# Designing a minibinder for HypC/HupF

The target is the hydrogenase assembly chaperone HypC/HupF from Bilophila.

Target sequence: MCLAIPAKVIEKSDDGMLKATVGNGPTCLTVSGILLPEEVEIGDYIIIHAGFAMHKMEKTEAEESLRLFRELAQATGQEATF

Starting binder: SRRRLRIFRRGVLMFPIRVAKENGDEKAAERYSEILEKVKNGELSEEEVDEMLLKIIKEGQNNPDPDDQEIFRLLLERLKELQ

Predicted complex (target, then binder):
């Protein structure tokens, strides 16, 4: 089991593929958005599983989640890349 | 909506292309790419396209990986919703 880190959509393609960034770091993921119940926009946050965007996360919720992950990284002495 | 269904159809058709390329099966990759092109050009009926999507999804459900099985189950549900 892992805590889901939200990813921010930065590109959309006409075959349903999305490019998303994880946090503020340079990591980009390319995933399929065709399982999403509604179309996402650039800037939206998504939760990814098995190469698919599974659902959209509200911006406020995503920002809180990212804050908590960063606090966890600090508490364990790990450097956050997000 | 028709846009959501169009994007969905293209997205599902990308799967056999990627699998064929991963397997080094250039003939299959070409064949599936031709089909995707025909779909983009409106050369196949919606029924023909959806029949092919069902085949792809059902074949994917036979994958023993439980993550793949769940994904293909969700793809089938989404196809039914969009139709």
């Amino acid at each position: 089991m892992c805590l889901a880190i939200p990813a921010k959509v930065i590109e959309k393609s006409d075959d349903g593929m999305l490019k998303a960034t994880v946090g503020n770091g340079p990591t980009c993921l390319t995933v399929s958005g065709i399982l999403l119940p509604e179309e996402v926009e650039i800037g939206d946050y998504i939760i990814i599983h098995a190469g698919f965007a599974m659902h959209k996360m509200e911006k406020t919720e995503a920002e809180e989640s990212l804050r908590l992950f960063r606090e966890l990284a600090q508490a364990t002495g790990q450097e956050a890349t997000f | 909506s028709r846009r959501r269904l169009r994007i969905f159809r293209r997205g599902v058709l990308m799967f056999p292309i990627r699998v064929a390329k991963e397997n080094g099966d250039e003939k299959a990759a070409e064949r599936y790419s031709e089909i995707l092109e025909k779909v983009k050009n409106g050369e196949l009926s919606e029924e023909e396209v959806d029949e092919m999507l069902l085949k792809i999804i059902k074949e994917g459900q036979n994958n023993p990986d439980p993550d793949d099985q769940e994904i293909f189950r969700l793809l089938l549900e989404r196809l039914k919703e969009l139709q």

All structures and binding effects here are computed, not measured.

## The target's loops

Problem: Is predicted binding lower or higher after changing binder Arg10 to His?

Solution: Lower. Arg10, in helix 1, forms a salt bridge with the target's Asp14 and rests against its Asp15. Histidine is shorter and mostly uncharged, so it probably suits this acidic loop less, and the candidate finds no reliable docking position. The starting design remains the template, the design on which each candidate is built.

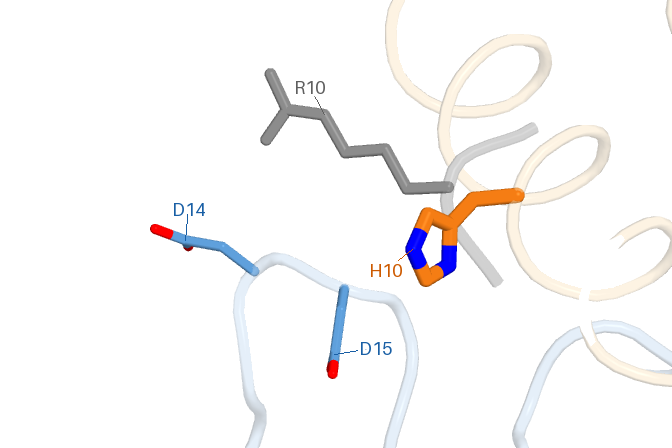
Arg10 to His beside target Asp14 and Asp15, with the old side chain gray, the new one orange and the target's residues blue. Dashes in these pictures mark polar contacts in a single prediction; the text goes by what most predictions agree on, which may be fewer bonds.

Problem: If the binder carried Phe8 to Met, Leu75 to Gln and Arg78 to Asn, would predicted binding get stronger?

Solution: No, it would weaken greatly. Phe8 in helix 1 covers the target's Ile34, while Leu75 in helix 4 meets its Ile34, Leu35 and Phe52. Arg78 hydrogen-bonds to the target backbone at Leu35 and Leu36. The candidate has no dependable placement. A polar group on a greasy patch and a shortened hydrogen-bond donor are both plausible causes.

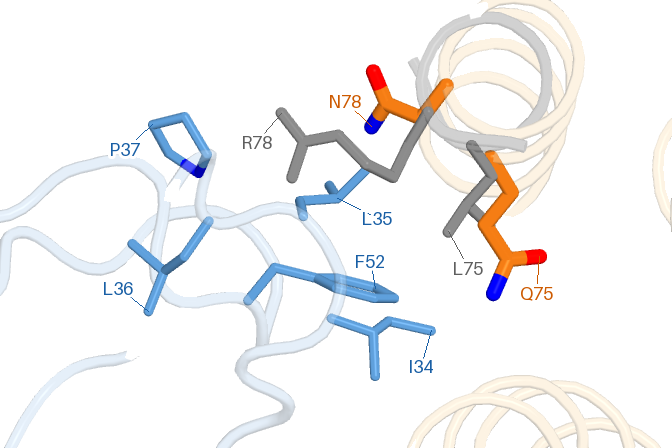
Arg78 to Asn and Leu75 to Gln, laid onto the earlier design's pose, with target Ile34 through Pro37 and Phe52.

Problem: Is the candidate with Arg78 to Tyr predicted to bind less well than the template?

Solution: Yes, far less well. Besides its backbone bonds, Arg78 lies against the target's Pro37. A stiff ring with one hydroxyl probably cannot replace arginine's flexible reach and multiple donors, and the docking becomes uncertain.

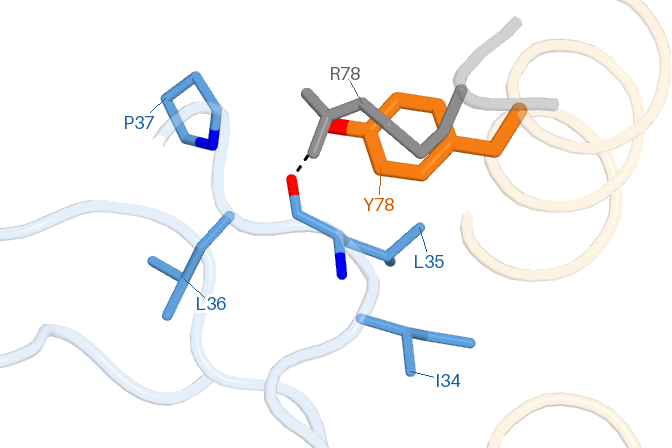
Arg78 to Tyr beside target Ile34, Leu35, Leu36 and Pro37.

Problem: Should we worry about changing Arg2 to Glu, Arg4 to Lys and Leu74 to Met?

Solution: Yes, binding is predicted to worsen. Arg4, in helix 1, hydrogen-bonds to the target backbone at Leu36 and Pro37 and leans on its Glu38. Lysine keeps the charge but none of these contacts, and Arg10 also loses its salt bridge. In helix 4, Met74 keeps the target's Leu35 and adds its Met54, while position 2 stays unengaged. The lost polar contacts may outweigh the extra packing, so the template stays.

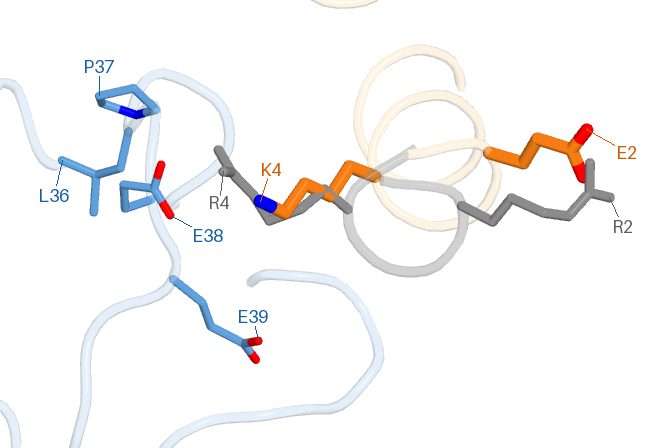
Arg4 to Lys and Arg2 to Glu, with target Leu36, Pro37, Glu38 and Glu39.

## Along helix 1 and across to helix 4

Problem: What is the call on Phe15 to Tyr with Asp65 to Glu: keep, cut or indifferent?

Solution: Keep; predicted binding improves. Neither position, one in helix 1 and one in a loop, touches the target steadily before or after. The binder's Arg18 newly settles against the target's Met17, but the contacts do not reveal which change is responsible. This candidate becomes the template.

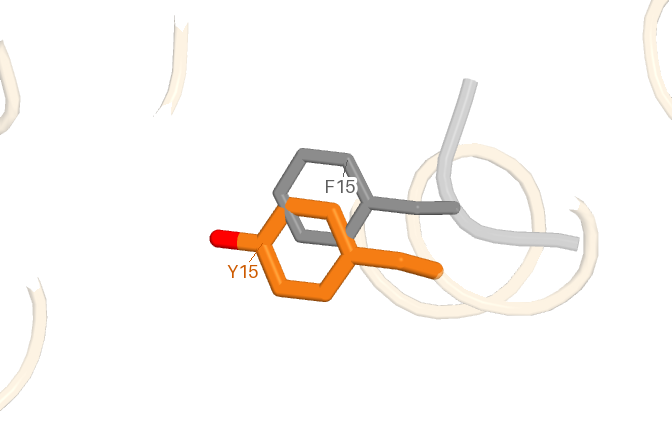
Phe15 to Tyr, with no target residue close enough to draw.

Problem: What do Arg4 to Lys, Leu5 to Met and Glu81 to Gln do to binding?

Solution: They weaken it sharply in the prediction, leaving no trustworthy arrangement of the two proteins. Of the three original residues, only Arg4 has steady target contacts. Lysine there is again the natural suspect, though it is not tested alone.

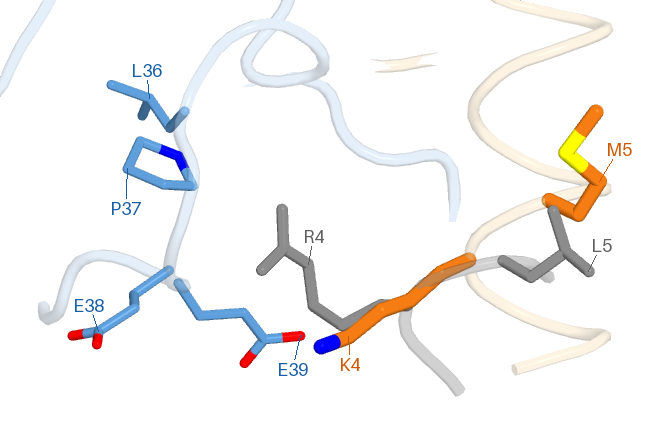
Arg4 to Lys and Leu5 to Met, with target Leu36 through Glu39.

Problem: Is predicted binding lower or higher after Met14 to Lys, Arg18 to Val and Leu75 to Val?

Solution: Much lower. In the template, the binder's Met14 and Arg18 both touch the target's Met17, and Met14 also meets its Asp15. Leu75 fills the hydrophobic patch around target Leu35. The short valines may fall short at both sites, but with no reliable complex the blame cannot be divided.

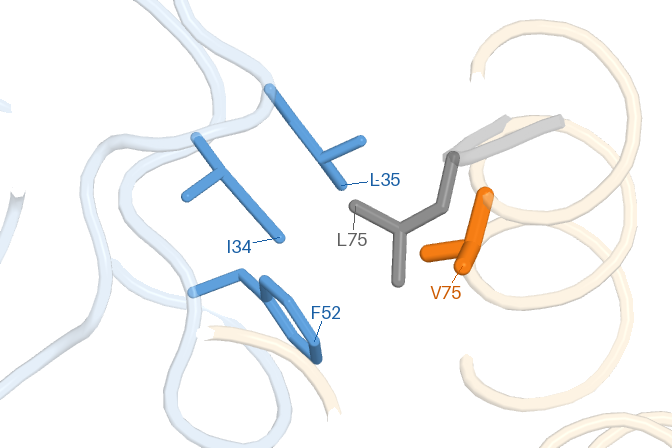
Leu75 to Val beside target Ile34, Leu35 and Phe52.

Problem: Would Arg78 to Leu make predicted binding stronger?

Solution: No, it would become far weaker. In this template Arg78 hydrogen-bonds to the backbone of the target's Leu35. Leucine has no side-chain donor, and the binder no longer docks convincingly. Together with the tyrosine result, this suggests that hydrophobic bulk cannot stand in for those bonds.

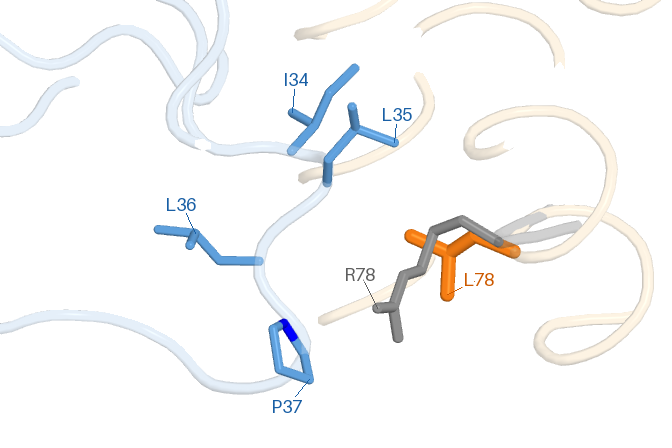
Arg78 to Leu, laid onto the earlier design's pose, with target Ile34 through Pro37.

Problem: Is the Arg18 to Leu candidate expected to bind less well than the template?

Solution: Yes, by a wide margin, and its placement is uncertain. Arg18's only steady contact is with the target's Met17, which might seem to suit leucine. That contact hardly explains so large a loss; arginine's length or polar tip may matter too.

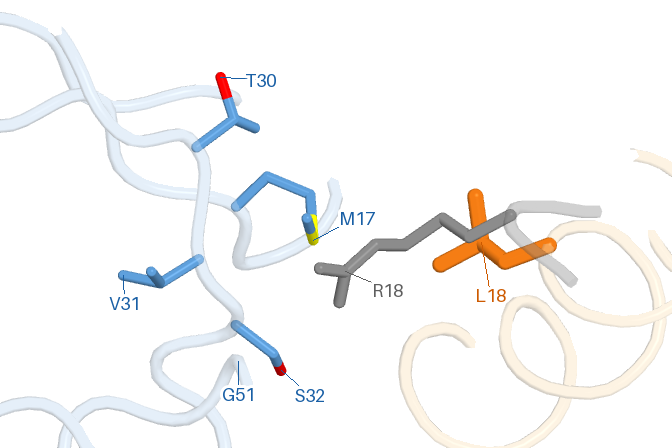
Arg18 to Leu with target Met17, Thr30, Val31, Ser32 and Gly51.

Problem: Is there reason to fear that Met14 to Arg will wreck binding?

Solution: No, it is predicted to enhance it. Arg14 gives up methionine's contact with the target's Met17, but stays against its Asp15 and adds a hydrogen bond to that residue's backbone. A positive donor plausibly suits this acidic loop.

The interface shifts as well. The binder's Tyr15 meets target Phe52, Arg18 bonds to the backbone of target Ala50, and Asp68 bonds to target His49. The binder's Arg10 and Gly11 lose their hold on the acidic loop, so the Arg10 salt bridge appears dispensable here. This is the new template.

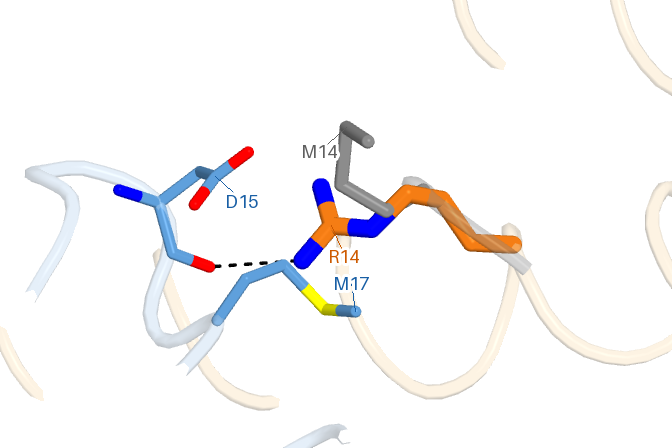
Met14 to Arg beside target Asp15 and Met17.

Problem: Keep, cut or indifferent on Ile7 to Leu with Arg18 to Lys?

Solution: Cut; predicted binding falls steeply. Ile7 only grazes the target, whereas Leu7 rests on its Asp15. Lys18, however, loses arginine's bond to the backbone of target Ala50. Positive charge alone may be insufficient at position 18, although Leu7 could share the blame.

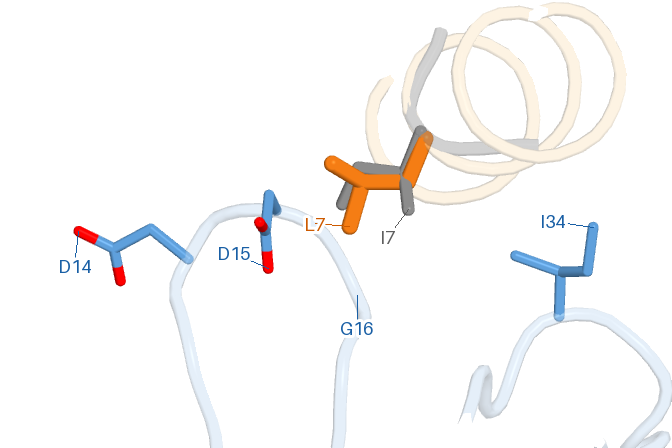
Ile7 to Leu with target Asp14, Asp15, Gly16 and Ile34.

Problem: What happens to binding with Arg18 to Ala and Arg78 to Tyr?

Solution: It is predicted to weaken greatly, with no credible docking. The changes remove two arginines that bond to the target backbone, at Ala50 and Leu35 respectively. Tyr78 is already very costly alone, so this says little about Ala18.

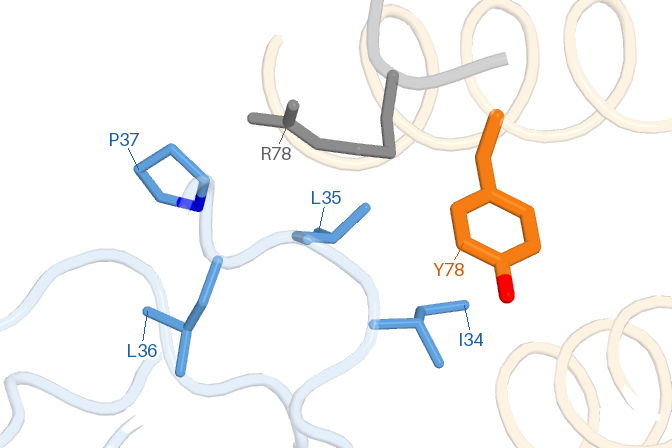
Arg78 to Tyr with target Ile34 through Pro37.

## Helix 4 and the surrounding scaffold

Problem: Does Glu70 to Met leave predicted binding lower or higher?

Solution: Lower. Both side chains merely brush the target's Met54 from helix 4, so the greasier one gains no real packing. Arg78's backbone bond moves from target Leu35 to Leu36, which does not clearly explain the decline. The template keeps Glu70.

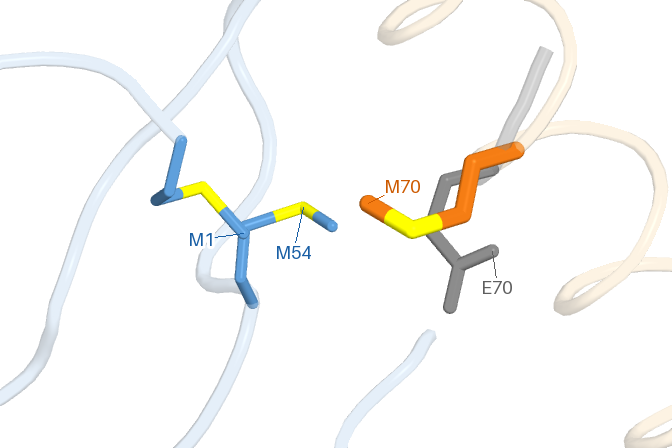
Glu70 to Met with target Met1 and Met54.

Problem: If the binder carried Pro16 to Ala, Asn23 to Asp and Gln69 to Arg, would binding get stronger?

Solution: Yes, according to the prediction. None of these positions contacts the target steadily, before or after. Elsewhere, the binder's Arg4 gains packing on target Glu38 and Ile71 on target Ala50. Asp67 takes over from Asp68 in bonding to target His49, and Arg18 loses its backbone bond.

Replacing a proline may make helix 1 more regular, but the three changes are only tested together. All are carried into the new template.

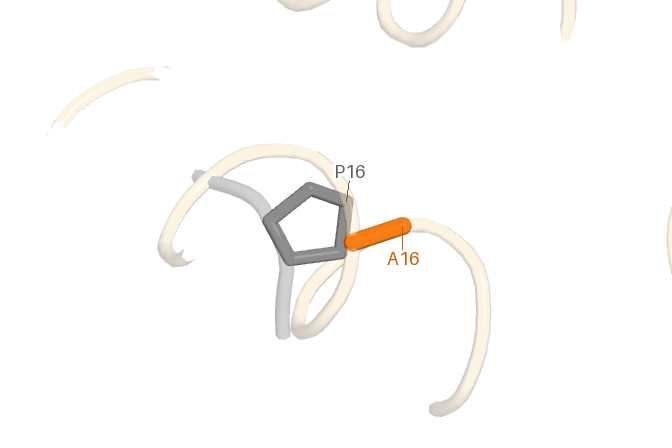
Pro16 to Ala, with no target residue near enough to show.

Problem: Is the Ile57 to Met candidate predicted to bind less well than the template?

Solution: No, about as well. Position 57, in helix 3, has no steady target contact with either hydrophobic residue, and the template is unchanged.

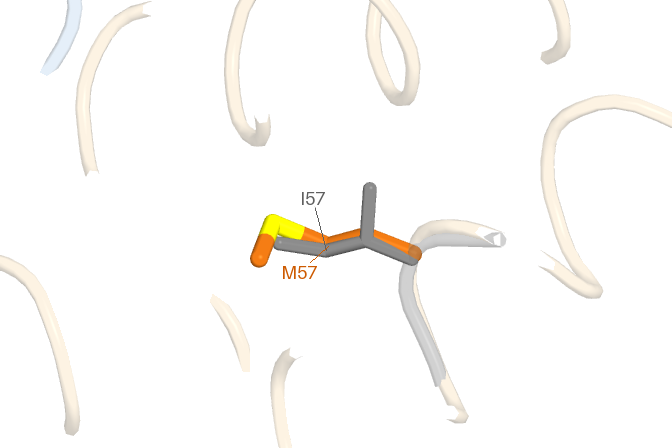
Ile57 to Met, with no target residue in drawing range.

Problem: Should Leu75 to Tyr worry us?

Solution: Yes, binding is predicted to worsen dramatically. Leu75 nestles against the target's Ile34 and Leu35, and with tyrosine the complex has no dependable shape. The larger ring and its hydroxyl probably fit this patch poorly. Glutamine and valine also appear in much weaker candidates, consistent with a need for leucine's size and greasiness.

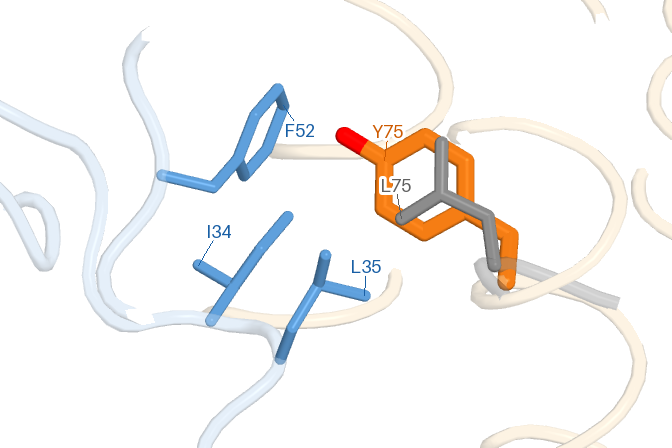
Leu75 to Tyr beside target Ile34, Leu35 and Phe52.

Problem: What is the verdict on Leu5 to Met with Lys27 to Arg?

Solution: Indifferent; predicted binding is flat, so neither is adopted. Both positions, in helices 1 and 2, remain without steady contacts, though Ile7 now touches the target's Asp15. Tolerance of Met5 here suggests that the earlier loss involving it comes from Lys4 or Gln81.

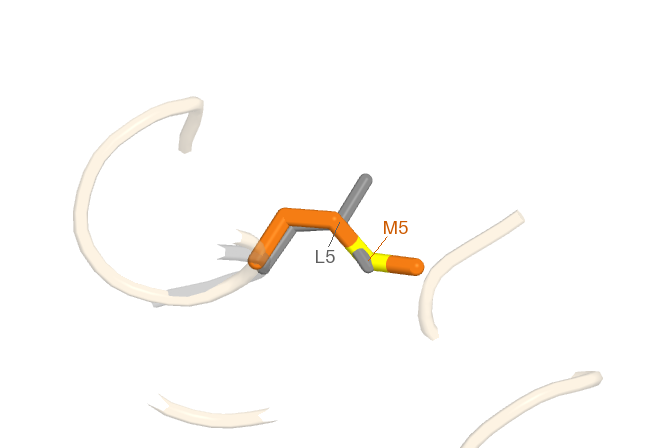
Leu5 to Met, with no target residue close enough to appear.

Problem: What do Lys21 to Arg and Leu79 to Phe do to binding?

Solution: Nothing notable; the prediction holds steady. Although they sit on helices 1 and 4, neither position engages the target with either residue. Ile7 again picks up target Asp15 without evident benefit, and the template stays.

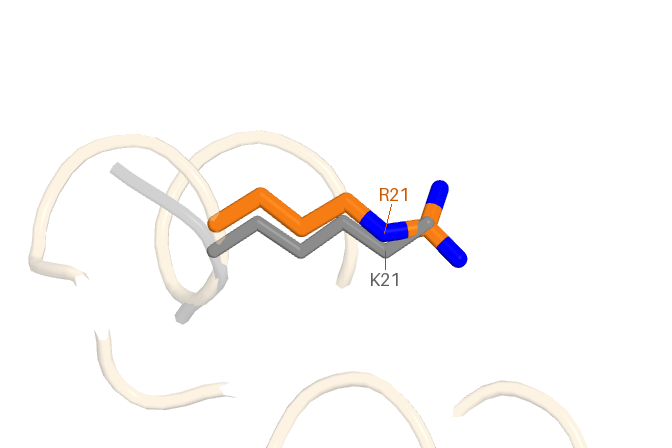
Lys21 to Arg, with no target residue near enough to draw.

Problem: Is predicted binding lower or higher after Glu37 to Ser, Leu54 to Ile and Leu76 to Glu?

Solution: Neither; it is essentially the same. These binder positions, in helices 2, 3 and 4, make no steady target contact before or after, which probably explains the tolerance. The changes are left out.

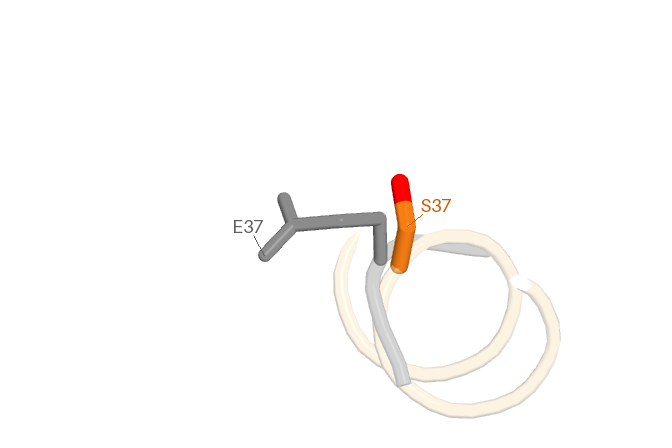
Binder Glu37 to Ser, with no target residue close enough to show.

## What this target wants

The best design carries Met14 to Arg, Phe15 to Tyr, Pro16 to Ala, Asn23 to Asp, Asp65 to Glu and Gln69 to Arg. Its modelled interface is confident, and it is predicted to bind far better than the start.

Final binder: SRRRLRIFRRGVLRYAIRVAKEDGDEKAAERYSEILEKVKNGELSEEEVDEMLLKIIKEGQNNPEPDDREIFRLLLERLKELQ

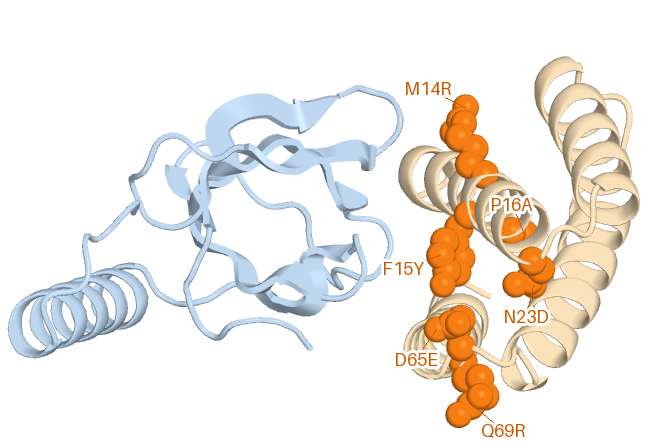
The whole final complex, with the target pale blue, the binder pale orange and side chains that differ from the start as orange spheres.

The predictions favor a hydrophobic center built from binder helices 1 and 4. Phe8, Leu74 and Leu75 cover the target's Ile34 and Leu35, while Tyr15 and Ile71 meet its Phe52. Position 75 fares best as leucine.

Around that center, they favor polar anchors. The binder's Arg4 and Arg78 bond to the target backbone at Leu36 and Pro37, Arg3 pairs with target Glu39, and Asp67 bonds to target His49. Arginine is also preferred at binder positions 10, 14 and 18 among the residues tried, although none of them holds a steady contact in the final model.

The predictions argue against tyrosine or leucine at 78, tyrosine at 75, leucine at 18, histidine at 10 and methionine at 70. Lysine also looks a poor substitute at 4 and 18, though it is only tested alongside other changes. Positions without target contacts are often tolerant, and some changes there are predicted to help, apparently by adjusting how the contacting residues sit.